Fitting a two-helix binder to a glyoxalase-family protein

The site poses a problem of mixed chemistry: exposed aromatic and methionine side chains, which favor nonpolar partners, lie among histidines, charged groups and loop backbone, which can form hydrogen bonds. A binder has to cover the first kind without stranding the second. The target is a glyoxalase/fosfomycin resistance/dioxygenase domain-containing protein from Actinomycetes, and the binder is a 63-residue miniprotein. All structures and binding outcomes here are computed, and none comes from an experiment.

Target sequence: MTVQLRAYLNFPGTTREALETYRDIFGGELILSTFGEFHAVPEGHEAAGKIMHAELTTEHFVLNAADAIPDMHPVTIGDNVNLALMGTGEEDLAALTAIFDRLAEGGEVEMPLQKQIWGDVYGAVVDRFAMHWMINVGGVGGDRGDAAGEEQAAPVADPTR

Starting binder: SKKEEMIEMQRELIEILRKKLKETFEEAEKAKDDEEKAEELKEKIRYLIYLLQPALMYYYFLQ

Predicted starting complex, target first:
Amino acid sequence: MTVQLRAYLNFPGTTREALETYRDIFGGELILSTFGEFHAVPEGHEAAGKIMHAELTTEHFVLNAADAIPDMHPVTIGDNVNLALMGTGEEDLAALTAIFDRLAEGGEVEMPLQKQIWGDVYGAVVDRFAMHWMINVGGVGGDRGDAAGEEQAAPVADPTR
Amino acid sequence: SKKEEMIEMQRELIEILRKKLKETFEEAEKAKDDEEKAEELKEKIRYLIYLLQPALMYYYFLQ
């Protein structure tokens, strides 16, 4: 079975900046095709510089994206979808903390990335391109605490046992 | 190989869609003073982009 889920993001003209930012944050290979470079519009057409199709391939996931064309392919920015980054352990916590801070630059932190009552480290941020991100890291620290000397986390129940 | 044949078939499909998209953009420029025709061509452009994007996704997936 080769079924894959792909997020195909539509931006209101900011696809290049968004995907270049994500490549800088996540690493990977970025392919950008404008309408002009792809020879999909007449020379000098106003859409020539718009991104017709983009693909960012990181170590862990693939994002696709394109620019909306207001008269033909409009986009409405919503808040009903989140992209979640999930990790486990201290190495992932360090990496995802750095990523969270980078995504937060010029954006809005909805929930600070911090230890939660169930033991995971969780946060949520809307980046400066209006993309909604959730980050959750499980299996961190023996005492589940940060440097603030917090109380011991409650044991996590495992309903599959 | 079979994978190489699939990639070449996909490239050919993409080229067909690209040419038709460009032609439709050209038609839309020529018809911009005809409101009904311009709207018809805008919908055709939207449809061609909607086909071209997954065709490109599959092309890179095959790599």

At the start, the binder's first helix lies along the target from F35 to H45. Its second helix runs from target M72 across the strands bearing Y8, M52, H53 and N64. Each variant mutates the running best, initially this starting binder, and is compared with it.

1. K to F at position 22 has a neutral predicted effect, and the running best stays. Binder K22, in the first helix, touches target A40 and V41 and forms a backbone-to-backbone hydrogen bond with A40. The ring keeps all this and reaches target P42, but binder R18, L21 and F25 lose contacts, which may cancel the gain.

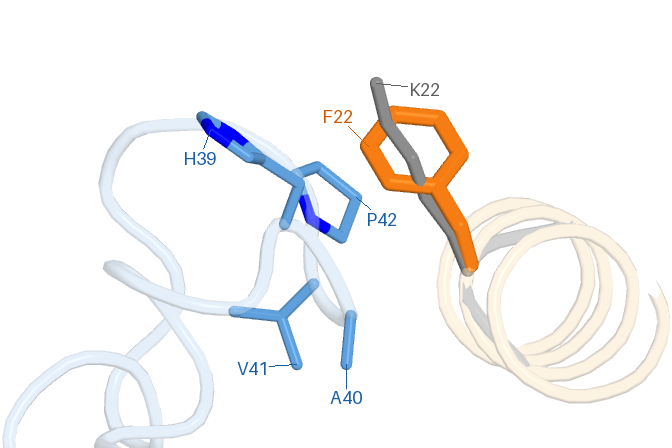
K to F at binder position 22 beside target H39, A40, V41 and P42, with the old side chain gray, the new one orange and target residues blue. Only one of the repeated predictions is pictured each time, with dashes for its possible hydrogen bonds; some don't hold up in repeat predictions, and the text doesn't count them.

2. L to I at position 21 comes with M to N at position 57. The predicted effect is strongly negative. Binder L21 had rested on target F35 and A40, and binder M57 on target R6, Y8 and N64. The variant cannot be placed reliably on the target, so neither the altered branching at 21 nor the polar amide at 57 can be singled out.

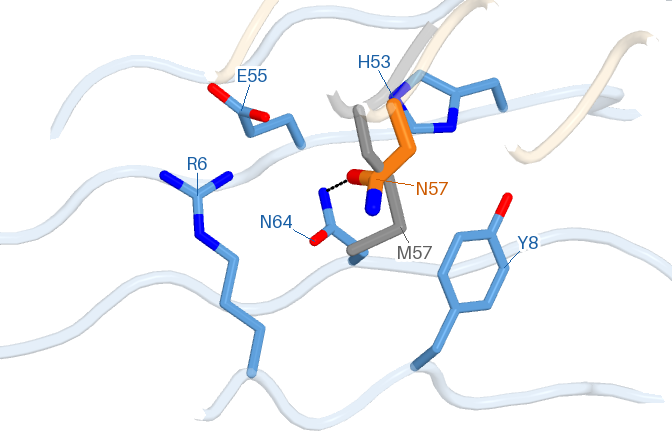
M to N at binder position 57, with target R6, Y8, H53, E55 and N64.

3. For L to K at position 21 and E to R at position 29, the predicted effect is also strongly negative. No dependable binding arrangement emerges. One mutation brings a charge to the nonpolar target residues F35 and A40, and the other reverses the charge of the hydrogen-bond partner of target H45. Either could be costly.

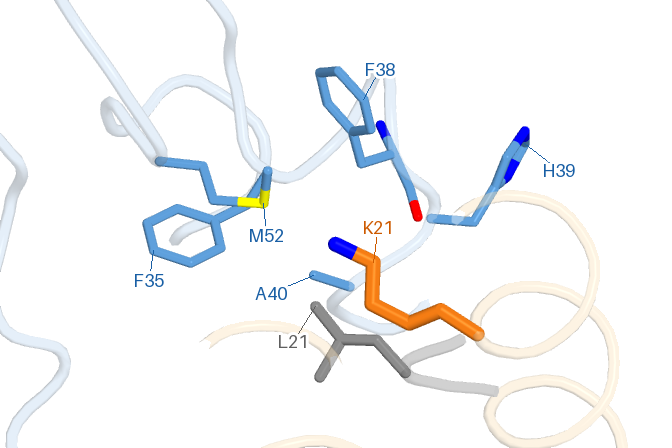
L to K at binder position 21, with target F35, F38, H39, A40 and M52.

4. This variant combines R to N at position 18, K to N at position 42, I to D at position 45 and M to N at position 57. Its predicted effect is sharply negative, and its placement is uncertain. Binder R18 had covered target F38 to A40, binder K42 and I45 had touched target M72, and binder M57 had lain on the strands. Short polar side chains probably cannot replace so much hydrocarbon surface.

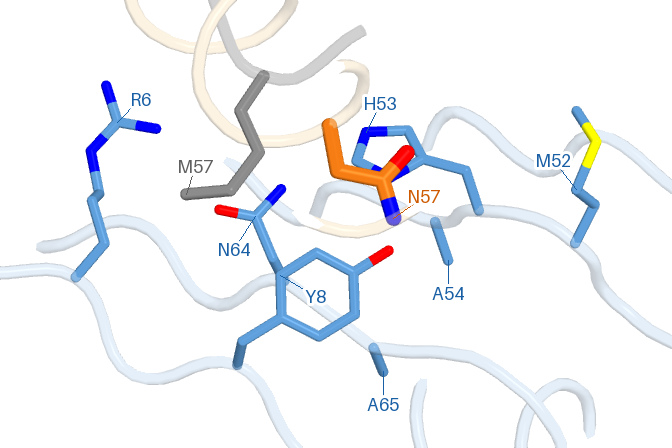
M to N at binder position 57, with the variant laid onto the earlier design's pose near target R6, Y8, H53 and N64.

5. R to M at position 18 and Y to W at position 60 together give a negative predicted effect. Binder M18 keeps target F38 and reaches M52, but it loses H39 and A40, including arginine's hydrogen bond to the H39 backbone. Binder W60 retains target I31 while leaving H53 and E55. Binder I14 and L52 also slip off target F38, so the losses are spread over both helices.

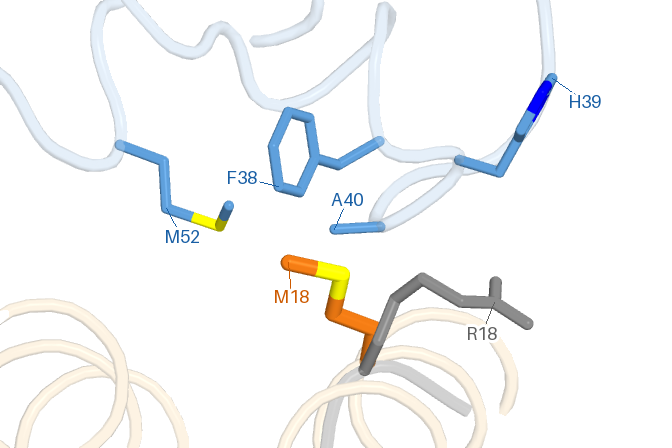
R to M at binder position 18, with target F38, H39, A40 and M52.

6. The mutations are K to F at position 22, R to D at position 46, P to G at position 54 and M to A at position 57. The predicted effect is positive, and this becomes the running best. Binder F22 again reaches target P42. Binder D46 hydrogen-bonds to target H73, where arginine had bonded to the M72 backbone. Binder G54 has no lasting target contact, and A57 only grazes the strands, while binder F61 gains target R6. Since F22 alone was neutral, the other mutations probably matter, but their shares are unknown.

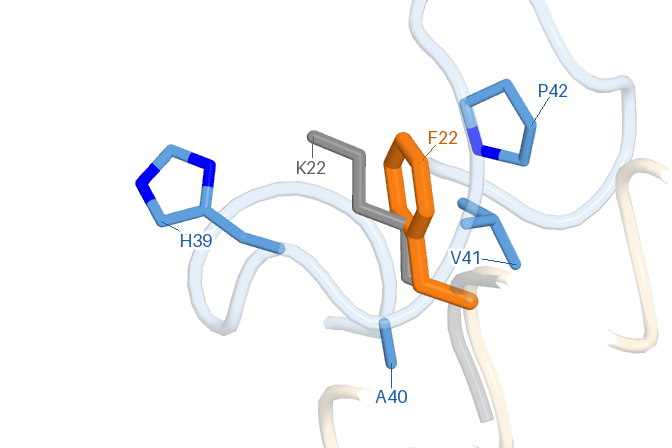
K to F at binder position 22, with target H39, A40, V41 and P42.

7. With F to K at position 22, the predicted effect is negative. The lysine touches only target H39, losing A40, V41, P42 and the backbone hydrogen bond. Binder R18 rearranges its hydrogen bonds, and binder E26 leaves target P42. The same two residues were interchangeable in variant 1, so the ring's value appears to depend on the rest of the binder.

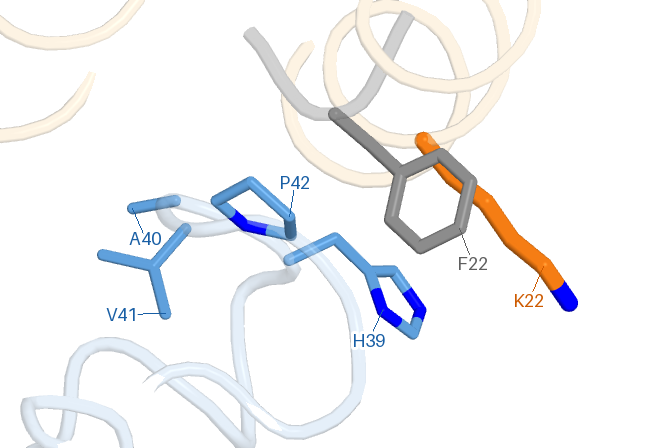
F to K at binder position 22, with target H39, A40, V41 and P42.

8. F to M at position 22, K to E at position 30, D to R at position 46 and Y to R at position 60 add up to a neutral predicted effect. The running best is unchanged. Binder M22 covers target H39 through P42, though without the backbone hydrogen bond, and position 30 stays clear of the target. Binder R46 trades target H73 for the M72 backbone. Binder R60 gives up target I31 and H53 but forms a salt bridge with E55. Gains and losses may be offsetting each other.

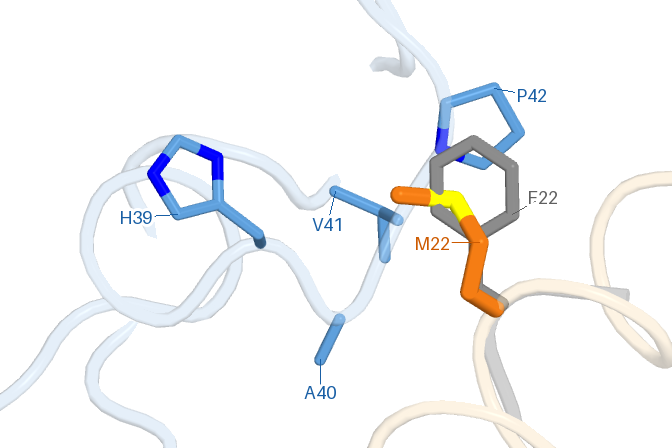
F to M at binder position 22, with target H39, A40, V41 and P42.

9. Next come F to M at position 25, K to E at position 42, I to L at position 45 and L to S at position 56. The predicted effect is heavily negative, with no trustworthy model of the complex. Binder F25 had bridged target V41, P42, H45 and M72, while binder I45 and L56 had covered target M72 and F38, respectively. Disturbing this packing is a plausible cause. So is turning binder K42 acidic beside target D71.

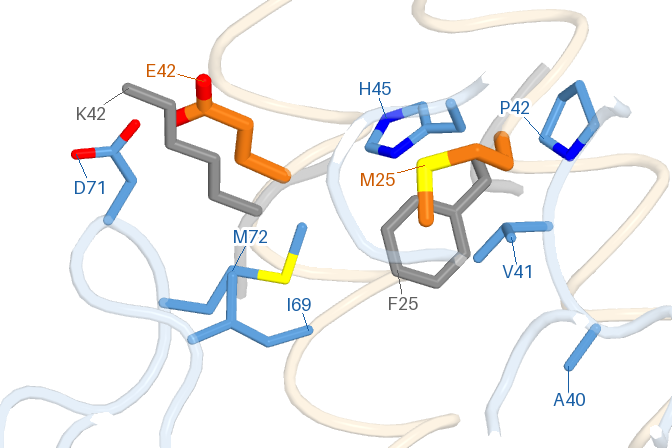
F to M at binder position 25 and K to E at position 42, with target V41, P42, H45, D71 and M72.

10. On its own, R to E at position 18 has a negative predicted effect. Glutamate still touches target F38 but loses H39 and the hydrogen bond to its backbone. Binder I14 also leaves target F38. Arginine probably suits this spot because its long stem lies against the target while its tip donates a hydrogen bond, which neither glutamate nor the methionine of variant 5 can normally do.

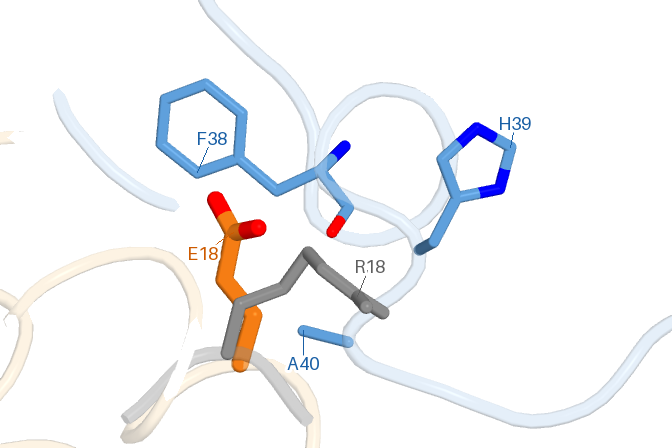
R to E at binder position 18, with target F38, H39 and A40.

11. A negative predicted effect follows from I to S at position 45. Serine still touches target M72 and even adds a hydrogen bond to its backbone, but binder Q53 loses its bond to the target M52 backbone. A small hydroxyl seems a poor exchange for isoleucine's nonpolar bulk against a methionine.

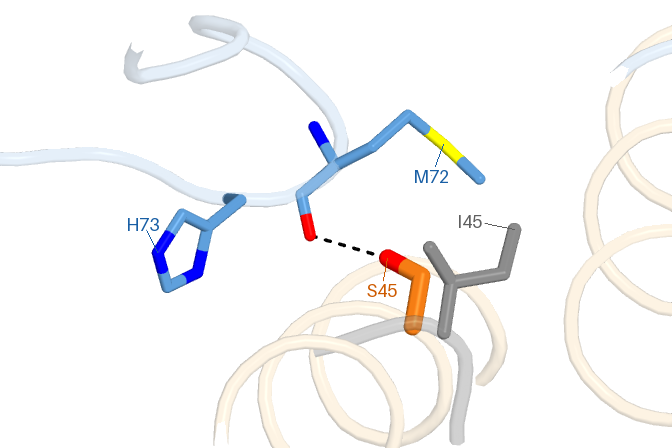
I to S at binder position 45, with target M72 and H73.

12. R to K at position 11, D to R at position 46, Q to N at position 53 and A to M at position 57 are made together, and the predicted effect is negative. Binder position 11 has no stable target contact. Binder R46 loses the bond to target H73 and hardly reaches M72. The shorter binder N53 hydrogen-bonds to target Y8 instead of the M52 backbone. Binder M57 lies against target Y8, H53 and N64, while binder F61 loses target R6. Fuller packing at 57 apparently does not make up for these losses.

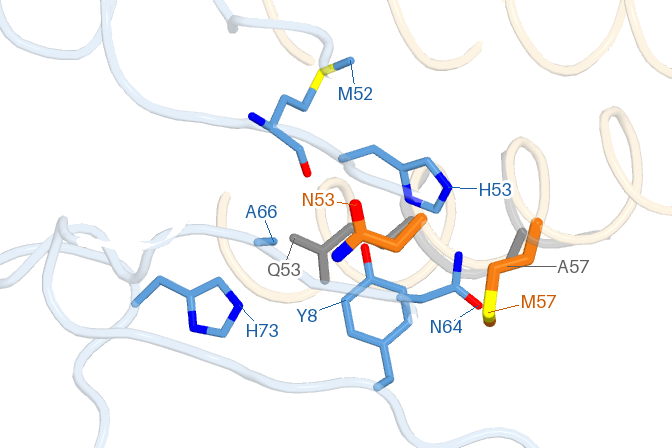
Q to N at binder position 53 and A to M at position 57, with target Y8, M52, H53 and N64.

13. Y to E at position 60 has a positive predicted effect and is carried forward. Tyrosine had touched target I31, H53 and E55. Glutamate gives up I31, keeps the other two and gains a hydrogen bond to H53. It sits close to target E55, a like charge, so the new bond presumably outweighs any repulsion.

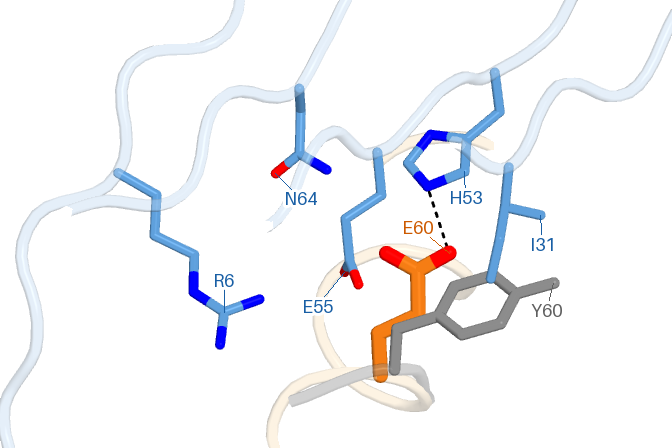
Y to E at binder position 60, with target R6, I31, H53, E55 and N64.

14. When L to K at position 52 joins A to L at position 57, the predicted effect is negative. Binder K52 bonds to the target M52 backbone but abandons F38. Binder Q53 loses its own bond to that backbone, and binder L56 also leaves target F38. Binder L57 settles on target R6, Y8 and N64, and binder E60 gains a salt bridge with target R6. Uncovering the F38 ring may cost more than these additions return.

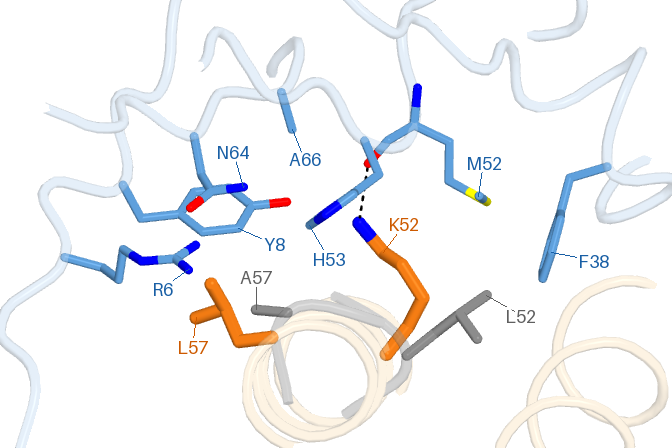
A to L at binder position 57 and L to K at position 52, with target R6, Y8, F38, M52 and N64.

15. The predicted effect of E to K at position 5 is neutral, so the running best stands. Neither side chain has a steady contact with the target, which probably explains why reversing this charge matters so little.

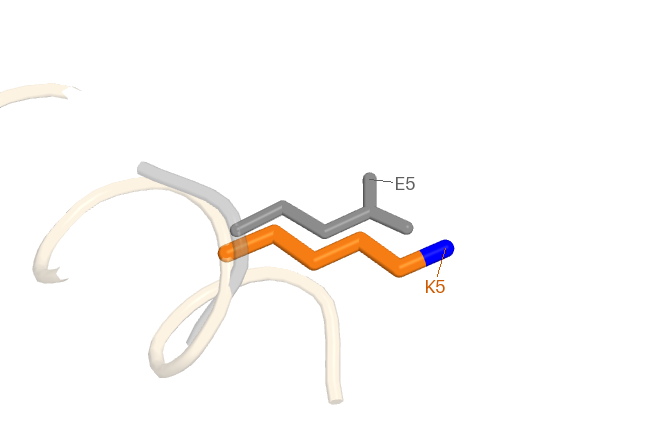
E to K at binder position 5, with no target residue close enough to be drawn.

16. Pairing Y to P at position 50 with A to V at position 57 gives a positive predicted effect, and both enter the running best. Binder P50 touches target H73, as tyrosine did. Binder V57 rests on target R6 and Y8, where alanine had only brushed the surface, and binder L56 gains target M52. Valine may fill the gap without crowding its neighbors. Proline could also reshape the helix, so the credit cannot be divided.

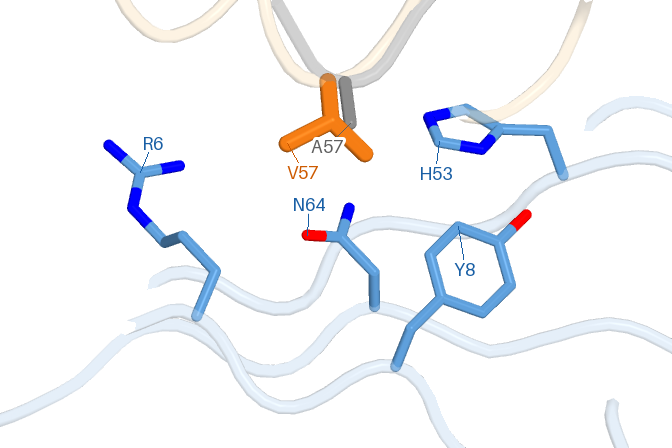
A to V at binder position 57, with target R6, Y8, H53 and N64.

17. R to W at position 18, F to D at position 22, L to F at position 56 and V to K at position 57 produce a strongly negative predicted effect. The binder no longer docks convincingly. Both new rings land at positions that had touched target F38 and may crowd it. Binder D22 replaces the ring on target P42, and binder K57 brings a positive charge toward target R6. Any of these could contribute.

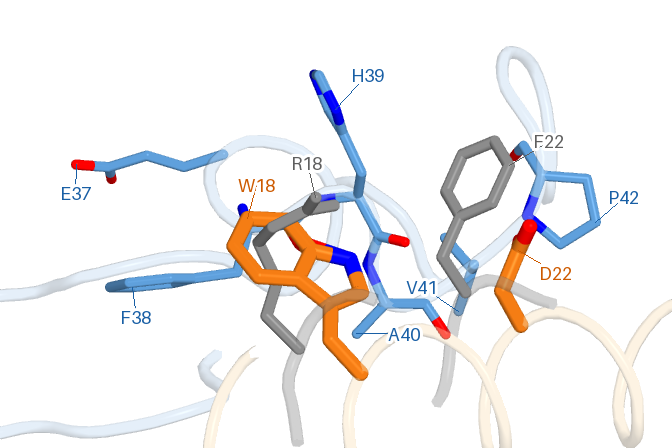
R to W at binder position 18 and F to D at position 22, with target F38, H39, A40, V41 and P42.

18. For F to D at position 22 with E to K at position 60, the predicted effect is negative. Binder D22 keeps the backbone bond to target A40 but loses P42, which binder F25 picks up. Binder K60 forms a salt bridge with target E55, yet loses the hydrogen bonds that E60 makes to target H53 and N64 in the running best. Matching charges is evidently not enough here, though either mutation could be responsible.

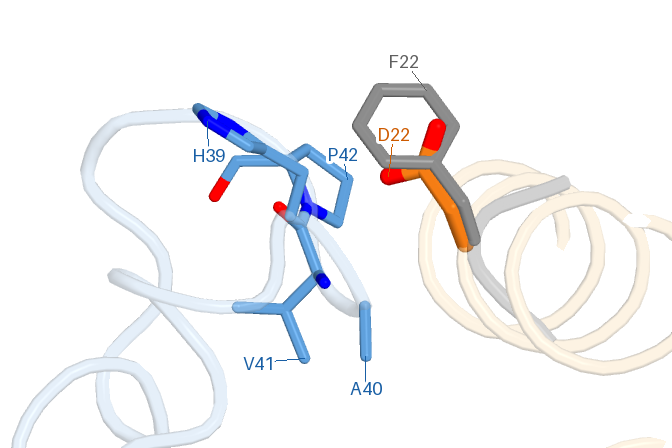
F to D at binder position 22, with target H39, A40, V41 and P42.

The best design overall is variant 16. Relative to the start it carries F22, D46, P50, G54, V57 and E60. Its modelled interface is confident, and the combined predicted effect is strongly positive.

Final binder: SKKEEMIEMQRELIEILRKKLFETFEEAEKAKDDEEKAEELKEKIDYLIPLLQGALVYYEFLQ

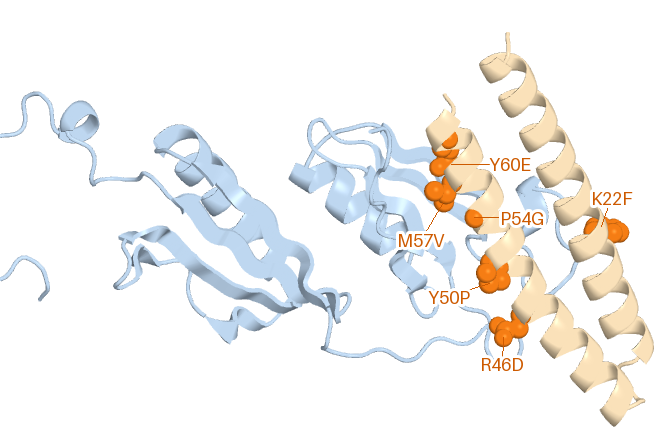
The whole final complex, with the target pale blue, the binder pale orange and the side chains that differ from the start as orange spheres.

Against this target, the predictions favor nonpolar cover at two places: binder I14, L52 and L56 around target F38, and binder F25 and I45 against target M72. Along the target loop from H39 to P42, they favor a long hydrogen-bond donor, arginine, at binder position 18 and a large nonpolar residue, preferably phenylalanine, at position 22. Single mutations support the choices at 18, 22, 45 and 60, while the rest are inferred from contacts and combined changes.

For the target's histidines, the best model uses acidic partners: binder E29 for H45, D46 for H73 and E60 for H53. On the target's strands, it favors binder Q53 reaching the M52 backbone and a compact nonpolar residue at position 57 over R6 and Y8. The predictions argue against charged residues at binder positions 21 and 52, a small polar residue at 45, and giving up packing or existing hydrogen bonds merely to gain a salt bridge.